Designing a minibinder against a PadR family protein

The binder covers a largely nonpolar surface formed by the two ends of its target: the N-terminal stretch, a late helix and the C-terminal tail. The target is a transcription regulator PadR N-terminal domain-containing protein from Verrucomicrobiota.

Target sequence: MKVPSPTEFDLLSALGMREVSGRDLAKRYEEETGKSMSYGTLYTAMRRLKDGGWVTARDDEDGDRRVRYFKLSGAGATALPKLIKLQSDFALGEVVV

Starting binder, 88 residues with three helices: SEEEEKEKREFKEKLNNIANKAQKILKQFQKAVEEGDEEKKKELKEELKKLKEELKKILEELKEKGMADKDKMYQALDKFDDLEEILA

The two are predicted to dock like this:
């Protein structure tokens, strides 16, 4: 697994544990970070996350359109909570009795 | 005893320093990924290895003195294993 960049980490956080379309992922990202993201940038970052082992993608049809959906891979679902904890809570003093 | 409590505080400070360094390594690694800085990524991996050895030494001292919570000691080592795996 490759460590995600700060932008890639924000996308993982916005994705969460459910399958989400690229359009809905972009909306979540903007809502959570306050930053806009083009679909081109989103798909490039998601490709890097897929190559890094974090997510899987599938295409489906919605009428005449093809829609790409993303979700955490099995490895990603295991690793993401650990990464969040390591970034926010790394206490060691409690070892001392 | 006051001496025992002072020693425990000193161990806590050493462990807090290690924790802060580990979090900095993770943040710096994330930036190195963004910048494509492969040399920095390698340096941070080596720094993490050294930091883990420092942790093990402190944990062994605490264990010998009867000052270690064994469950928390294993959890601390697991955190470093997770960090090493993520940076791999």
């Amino acid at each position: 697994m490759k460590v995600p960049s700060p932008t890639e980490f924000d996308l993982l956080s916005a994705l969460g544990m459910r399958e989400v379309s690229g359009r809905d992922l972009a909306k979540r990202y903007e809502e959570e970070t306050g930053k806009s993201m083009s679909y081109g940038t989103l798909y490039t970052a998601m490709r890097r996350l897929k190559d890094g082992g974090w997510v899987t993608a599938r295409d489906d049809e919605d009428g005449d359109r093809r829609v790409r959906y993303f979700k955490l891979s099995g490895a990603g679902a295991t690793a993401l909570p650990k990464l969040i904890k390591l970034q926010s809570d790394f206490a060691l003093g409690e070892v001392v009795v | 005893s006051e001496e025992e409590e002072k020693e425990k505080r000193e161990f806590k400070e050493k462990l807090n320093n290690i924790a802060n360094k580990a979090q900095k390594i993770l943040k710096q690694f994330q930036k190195a990924v963004e910048e494509g800085d492969e040399e920095k990524k390698k340096e941070l991996k080596e720094e993490l290895k050294k930091l883990k050895e420092e942790l093990k030494k402190i944990l062994e001292e605490l264990k010998e003195k009867g000052m270690a919570d064994k469950d928390k000691m294993y959890q601390a080592l697991d955190k470093f294993d997770d960090l090493e795996e993520i940076l791999a």

Every structure and every change in binding described here is computed, and none is measured. Each mutant is compared with the template, the best design so far.

At the start, binder helix 1 runs from target Val96, past Leu92 and Phe90, to Val3 and Pro6. Helix 3 lies against the target's late helix, and the loop before it forms backbone hydrogen bonds with target Val95 and Val97.

What do A19W, A68W and D69M do to the starting binder? Predicted affinity falls sharply. Binder Ala19 sits against target Phe90 and Leu92, where tryptophan may not fit, and the other mutations alter the loop that holds the target's tail. The mutant cannot be placed reliably, so the cause stays open.

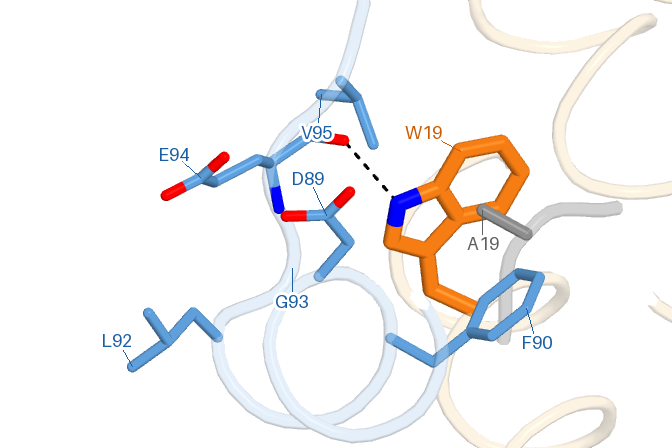
A19W near target Phe90 and Leu92, with the old side chain gray, the new one orange and target residues blue. In every panel, a dashed line is a polar contact in that particular model; some don't hold up in repeat predictions, and the text doesn't count them.

How do A76V, D82K and A88I fare? The set is computed to be strongly unfavorable. Binder Asp82 forms a salt bridge with target Lys82, so lysine plausibly turns attraction into repulsion. Both alanines only graze the target, but without a dependable model of the complex their replacements cannot be cleared.

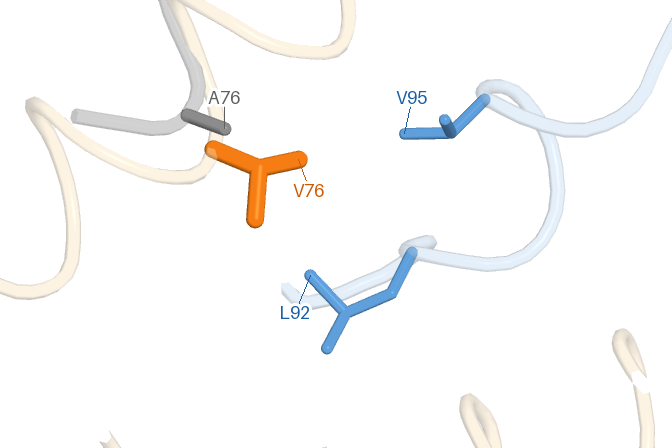
A76V beside target Leu92 and Val95.

What follows from K8I, K12R and F80W? This mutant is expected to be a stronger binder and becomes the template. Binder Ile8 stays against target Val96 but loses lysine's hydrogen bond to Val97. Binder Arg12 reaches target Gly93 as well as Val96, and binder Trp80 keeps the contact with target Phe90. Elsewhere, binder Asn16 gains a hydrogen bond to the target's Gly93 backbone, while some other contacts lapse. A closer fit around the tail may explain the gain, though no mutation is isolated.

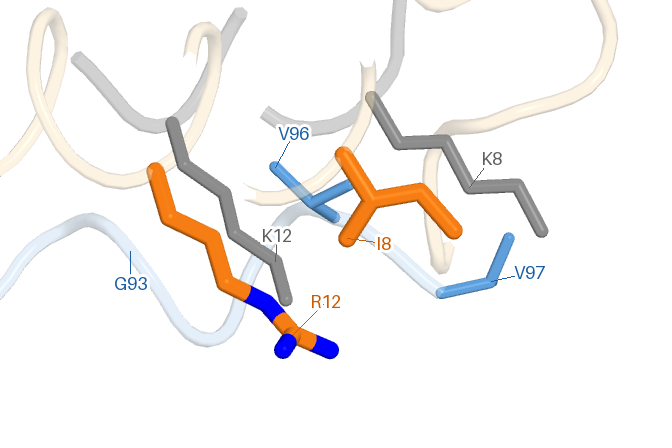
K12R and K8I with target Gly93, Val96 and Val97.

How does the new template respond to R12Y, K72Y and A76W? Predicted affinity is much lower, and no trustworthy complex emerges. All three positions face the target's tail between Leu92 and Val96. Three aromatic rings may crowd a segment that previously met two flexible side chains and an alanine.

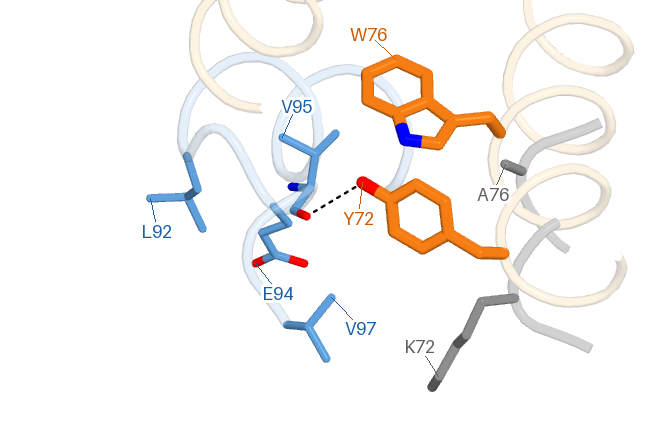
K72Y and A76W near target Leu92, Glu94 and Val95.

What about V33Y, M67V and K72Y? They are predicted to be very harmful. In the template, binder Val33 touches target Val3 and Ser5, while binder Met67 pairs its backbone with target Val97. K72Y, beside target Glu94 and Val95, has now appeared in two losing mutants, but never alone, and the structure is too uncertain to assign blame.

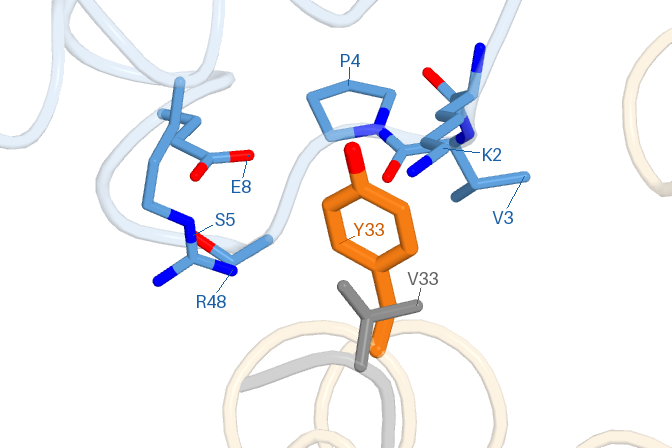
V33Y, laid onto the earlier design's pose, near target Val3, Ser5 and Arg48.

Where do Q23M, E34I and A68G take the design? Predicted affinity falls a long way, leaving the binding mode unresolved. Binder Gln23 hydrogen bonds to the backbone of target Leu86 and Gln87, which methionine's side chain cannot do. Replacing glutamate beside target Ser5 and Pro6, or loosening the loop with glycine, could also contribute.

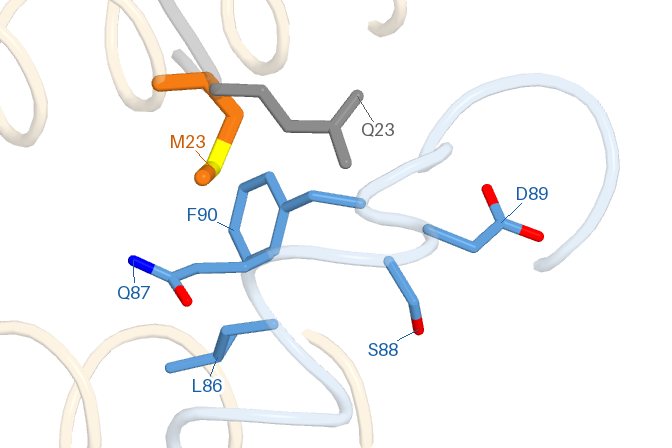
Q23M with target Leu86, Gln87 and Phe90.

What is the effect of I18H, V33D and L59M? The mutant is expected to be a far weaker binder. Binder Ile18 and Val33 cover target Leu92 and Val3 respectively, and polar replacements would pay to shed water against such nonpolar partners. That is only an inference, since no reliable structure results and position 59, near target Val95, changes too.

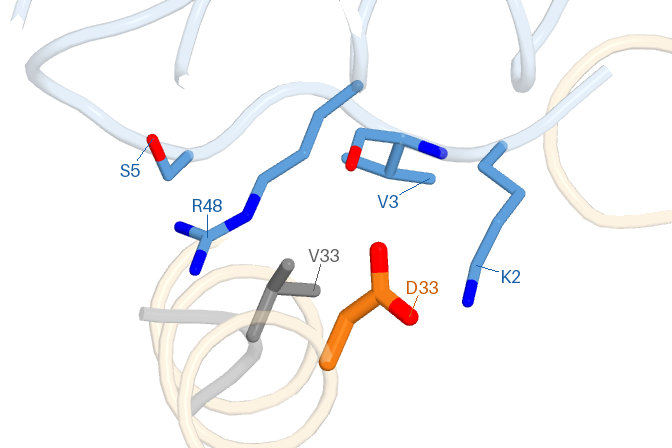
V33D near target Val3, Ser5 and Arg48.

Does E85D alter predicted binding? It is predicted to be harmless, with no real gain, and the template stays. Neither acid at this helix 3 position makes lasting contact with the target.

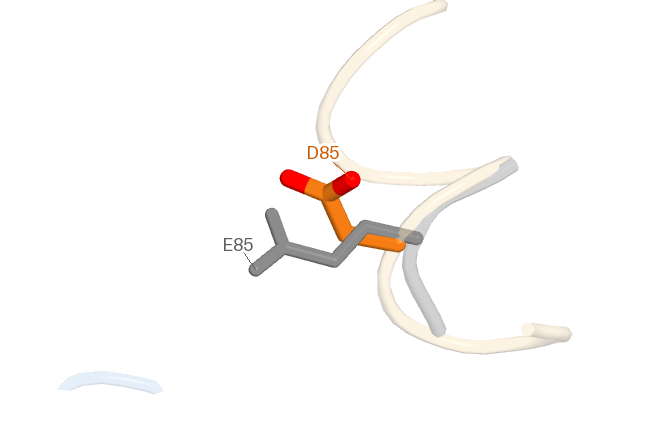
E85D, with no target residue close enough to draw.

What happens with F29L, E34Y and A68I? Together they are computed to be highly unfavorable. Binder Phe29 rests on target Val3, which a smaller leucine may cover less well. The other mutations add bulk near target Pro6 and the tail. The complex is modelled too poorly to separate these effects.

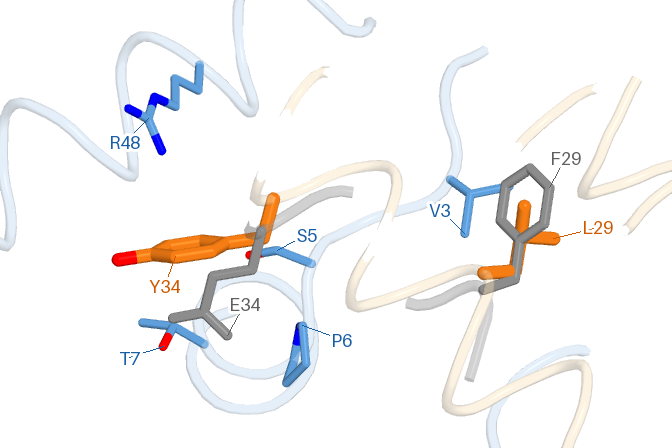
E34Y and F29L with target Val3, Ser5 and Pro6.

What does the charge reversal E46K do? Predicted affinity is essentially unchanged, and the mutation is not kept. This helix 2 position has no steady target partner with either charge, which probably explains its tolerance.

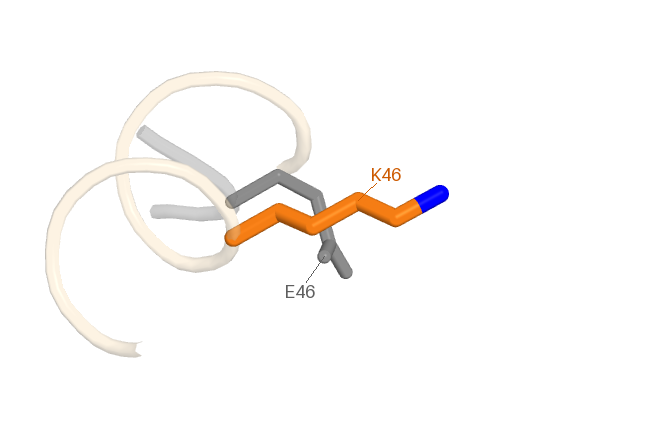
E46K, with no target residue within drawing range.

How do N16I, K72R and L83Y compare with the template? Predicted affinity is far lower, with no settled placement on the target. Isoleucine cannot reproduce binder Asn16's hydrogen bond to target Gly93, and tyrosine adds bulk and a hydroxyl where binder Leu83 meets target Leu86 and Phe90. K72R preserves the charge beside target Glu94, though its own effect is unknown.

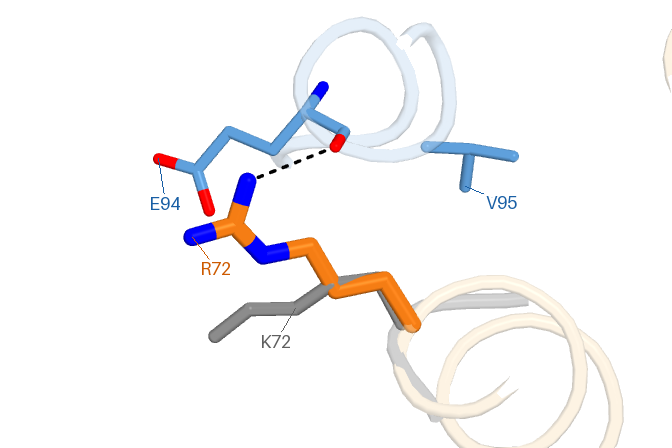
K72R beside target Glu94 and Val95.

What comes of Q30M alone? Predicted affinity rises greatly, and this mutant becomes the template. Binder Gln30 touches target Pro6 and hydrogen bonds to Gln87 and the Pro4 backbone. Methionine gives up those bonds and lies against target Pro6, Phe9 and Gln87. In this template, a flexible nonpolar chain reaching the phenylalanine ring seems worth more than hydrogen bonds that water could also supply.

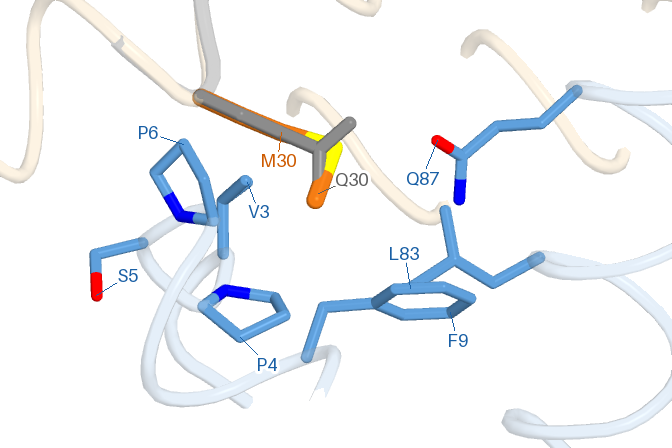
Q30M among target Pro4, Pro6, Phe9 and Gln87.

What if R12K and M30Q restore two starting residues, alongside K31E? The result is expected to be a weaker binder and is set aside. Binder Gln30 regains its hydrogen bonds but loses target Phe9, and binder Lys12 no longer reaches target Gly93. Position 31 only brushes target Pro6 either way. The previous mutant makes M30Q a likely contributor.

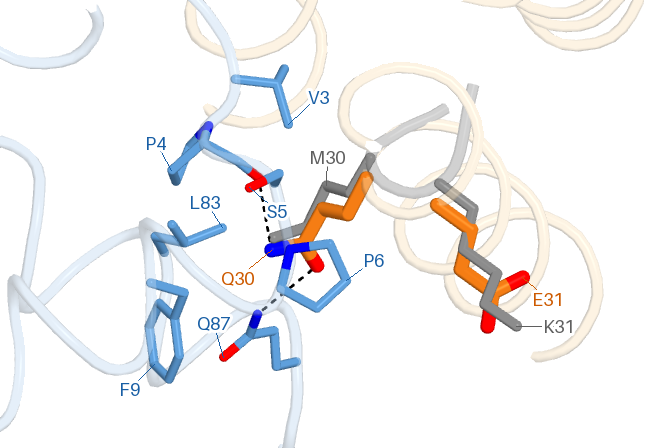
M30Q and K31E near target Pro6, Phe9 and Gln87.

How do L62V, K79M and I86F turn out? They are predicted to be helpful, and all three enter the template. Where binder Ile86 touches target Lys82 and Leu83, phenylalanine also reaches Val3, Trp54, Ala79 and Leu86, and its backbone hydrogen bonds to that of Val3. Binder Met79 trades lysine's hydrogen bond to target Asp89 for contact with Lys85 and Leu86, keeping Phe90. Binder Val62 still meets target Val96. Fuller nonpolar burial along helix 3 is a reasonable explanation, but the credit belongs to the set.

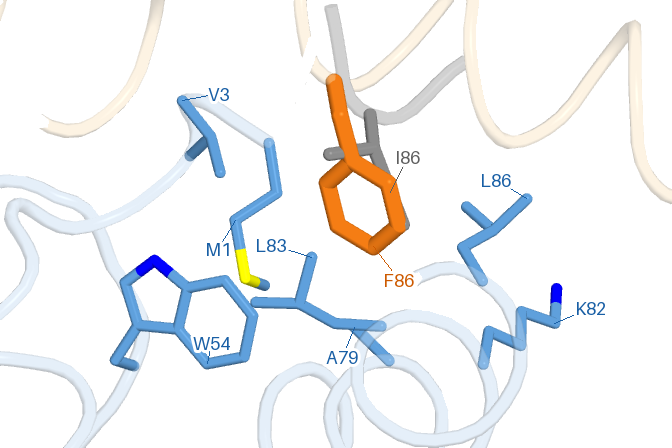
I86F among target Val3, Trp54, Ala79 and Leu83.

What does M30Q do by itself in this template? It is computed to be about neutral, and Met30 is retained. Glutamine again exchanges contact with target Phe9 for hydrogen bonds to Pro4 and Gln87. The contacts do not explain why this exchange mattered so much earlier. Methionine's advantage apparently depends on the rest of the binder.

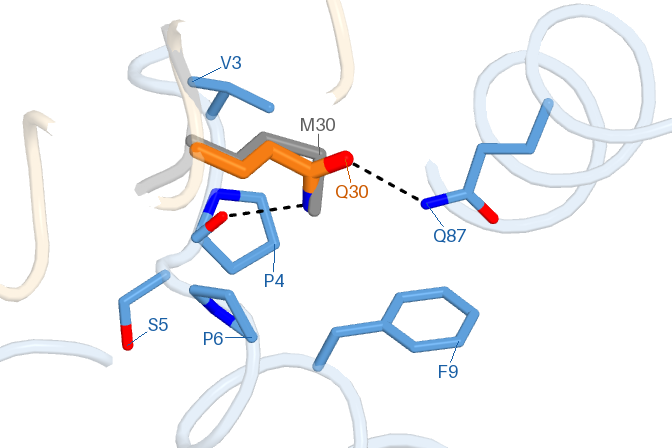
M30Q with target Pro4, Pro6, Phe9 and Gln87.

What results from I8V, Q23R and E34W? Predicted affinity falls steeply. Binder Arg23 bonds to the backbone of target Phe90 in place of Leu86 and Gln87. Binder Trp34 touches target Ser5 and Thr7 but loses glutamate's hydrogen bonds to Thr7 and its contact with Pro6. Since binder Val8 keeps target Val96, the lost polar anchors are the likelier cause.

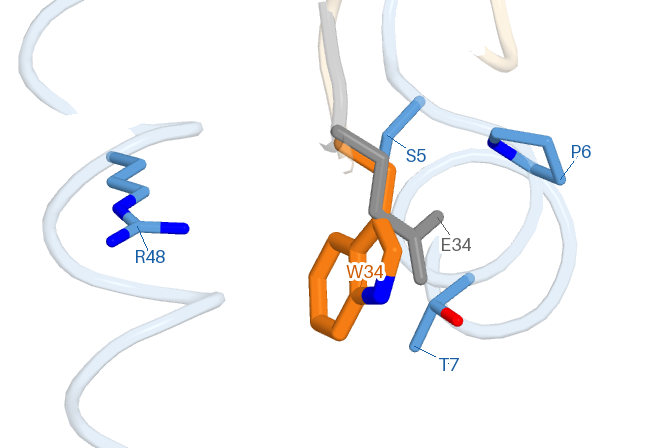
E34W beside target Ser5, Pro6 and Thr7.

How does L55F in helix 2 perform? It is computed to be unfavorable. Leucine hardly reaches target Leu92, whereas phenylalanine contacts both Leu92 and Val96. However, binder Leu15 and Asn16 lose their interactions with target Leu92, and binder Arg12 its packing against target Val96. Despite some new contacts elsewhere, the ring seems to displace neighbors that already fit well.

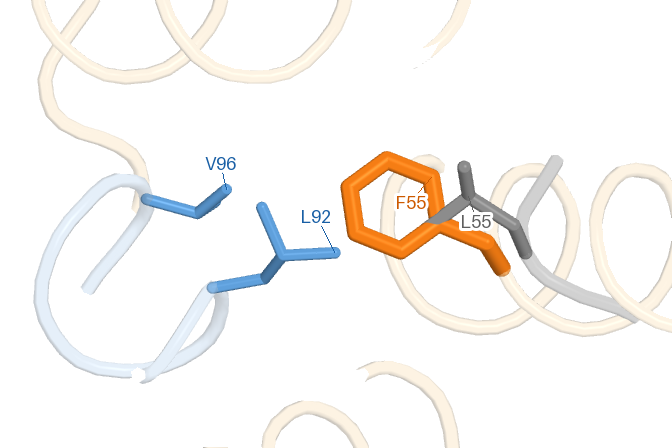
L55F with target Leu92 and Val96.

What do R12L, K31M and W80F bring? The combination is predicted to be strongly harmful. Binder Leu12 keeps arginine's partners but lacks its hydrogen bond to the target's Val96 backbone, and binder Phe11 and Val62 also lose touch with that valine. Binder Phe80 retains target Phe90 but misses Leu92. A looser hold on the tail probably outweighs binder Met31's closer contact with target Pro6.

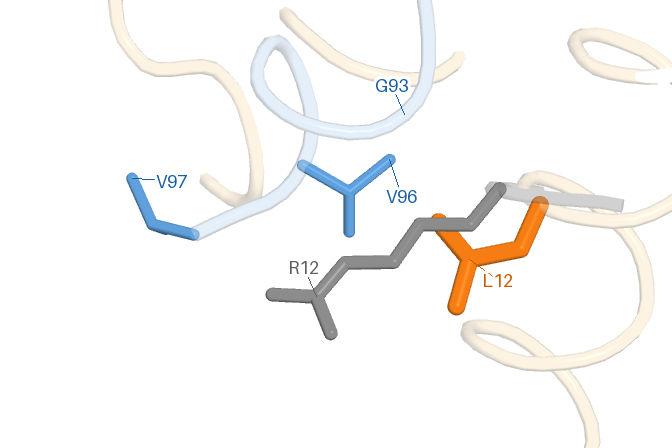
R12L near target Gly93, Val96 and Val97.

The best design overall carries K8I, K12R, Q30M, L62V, K79M, F80W and I86F, and its predicted affinity is much higher than that of the starting binder.

Final sequence: SEEEEKEIREFREKLNNIANKAQKILKQFMKAVEEGDEEKKKELKEELKKLKEELKKILEEVKEKGMADKDKMYQALDMWDDLEEFLA

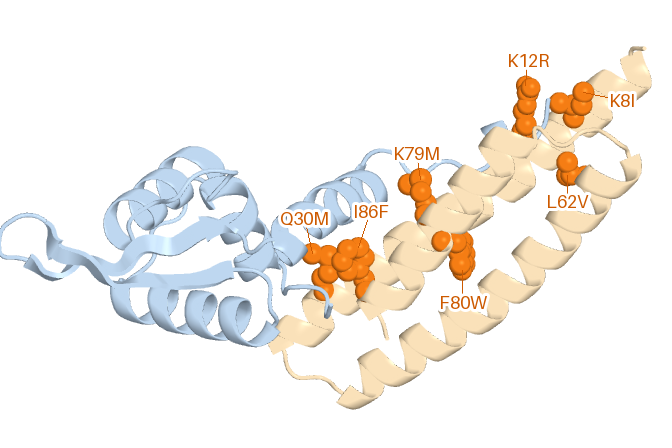
The final complex, with the target pale blue, the binder pale orange and side chains that differ from the start as orange spheres.

The predictions favor a binder that covers both ends of this target with nonpolar side chains. Binder Leu15, Ile18, a small Ala19 and a large Trp80 surround the target's Phe90 and Leu92 patch, while binder Ile8, Phe11 and Val62 meet target Val96. Binder Leu26, Met79 and Leu83 line the late helix, and an aromatic residue at 86 spans target Val3, Trp54 and Leu83. At binder position 30, methionine matches or exceeds glutamine, depending on the template.

They also favor keeping the polar anchors: binder Arg12, Asn16 and Gln23 to the target backbone, binder Glu34 to target Thr7, binder Lys72 and Asp82 to target Glu94 and Lys82, and the backbone pairing of binder positions 67 and 69 with the tail. They disfavor extra rings at binder positions 19, 55, 72 and 76, polar residues at 18 and 33, and hydrophobic replacements for the anchors. Of these cautions, only L55F is tested alone, and the rest are inferred from mutations made together.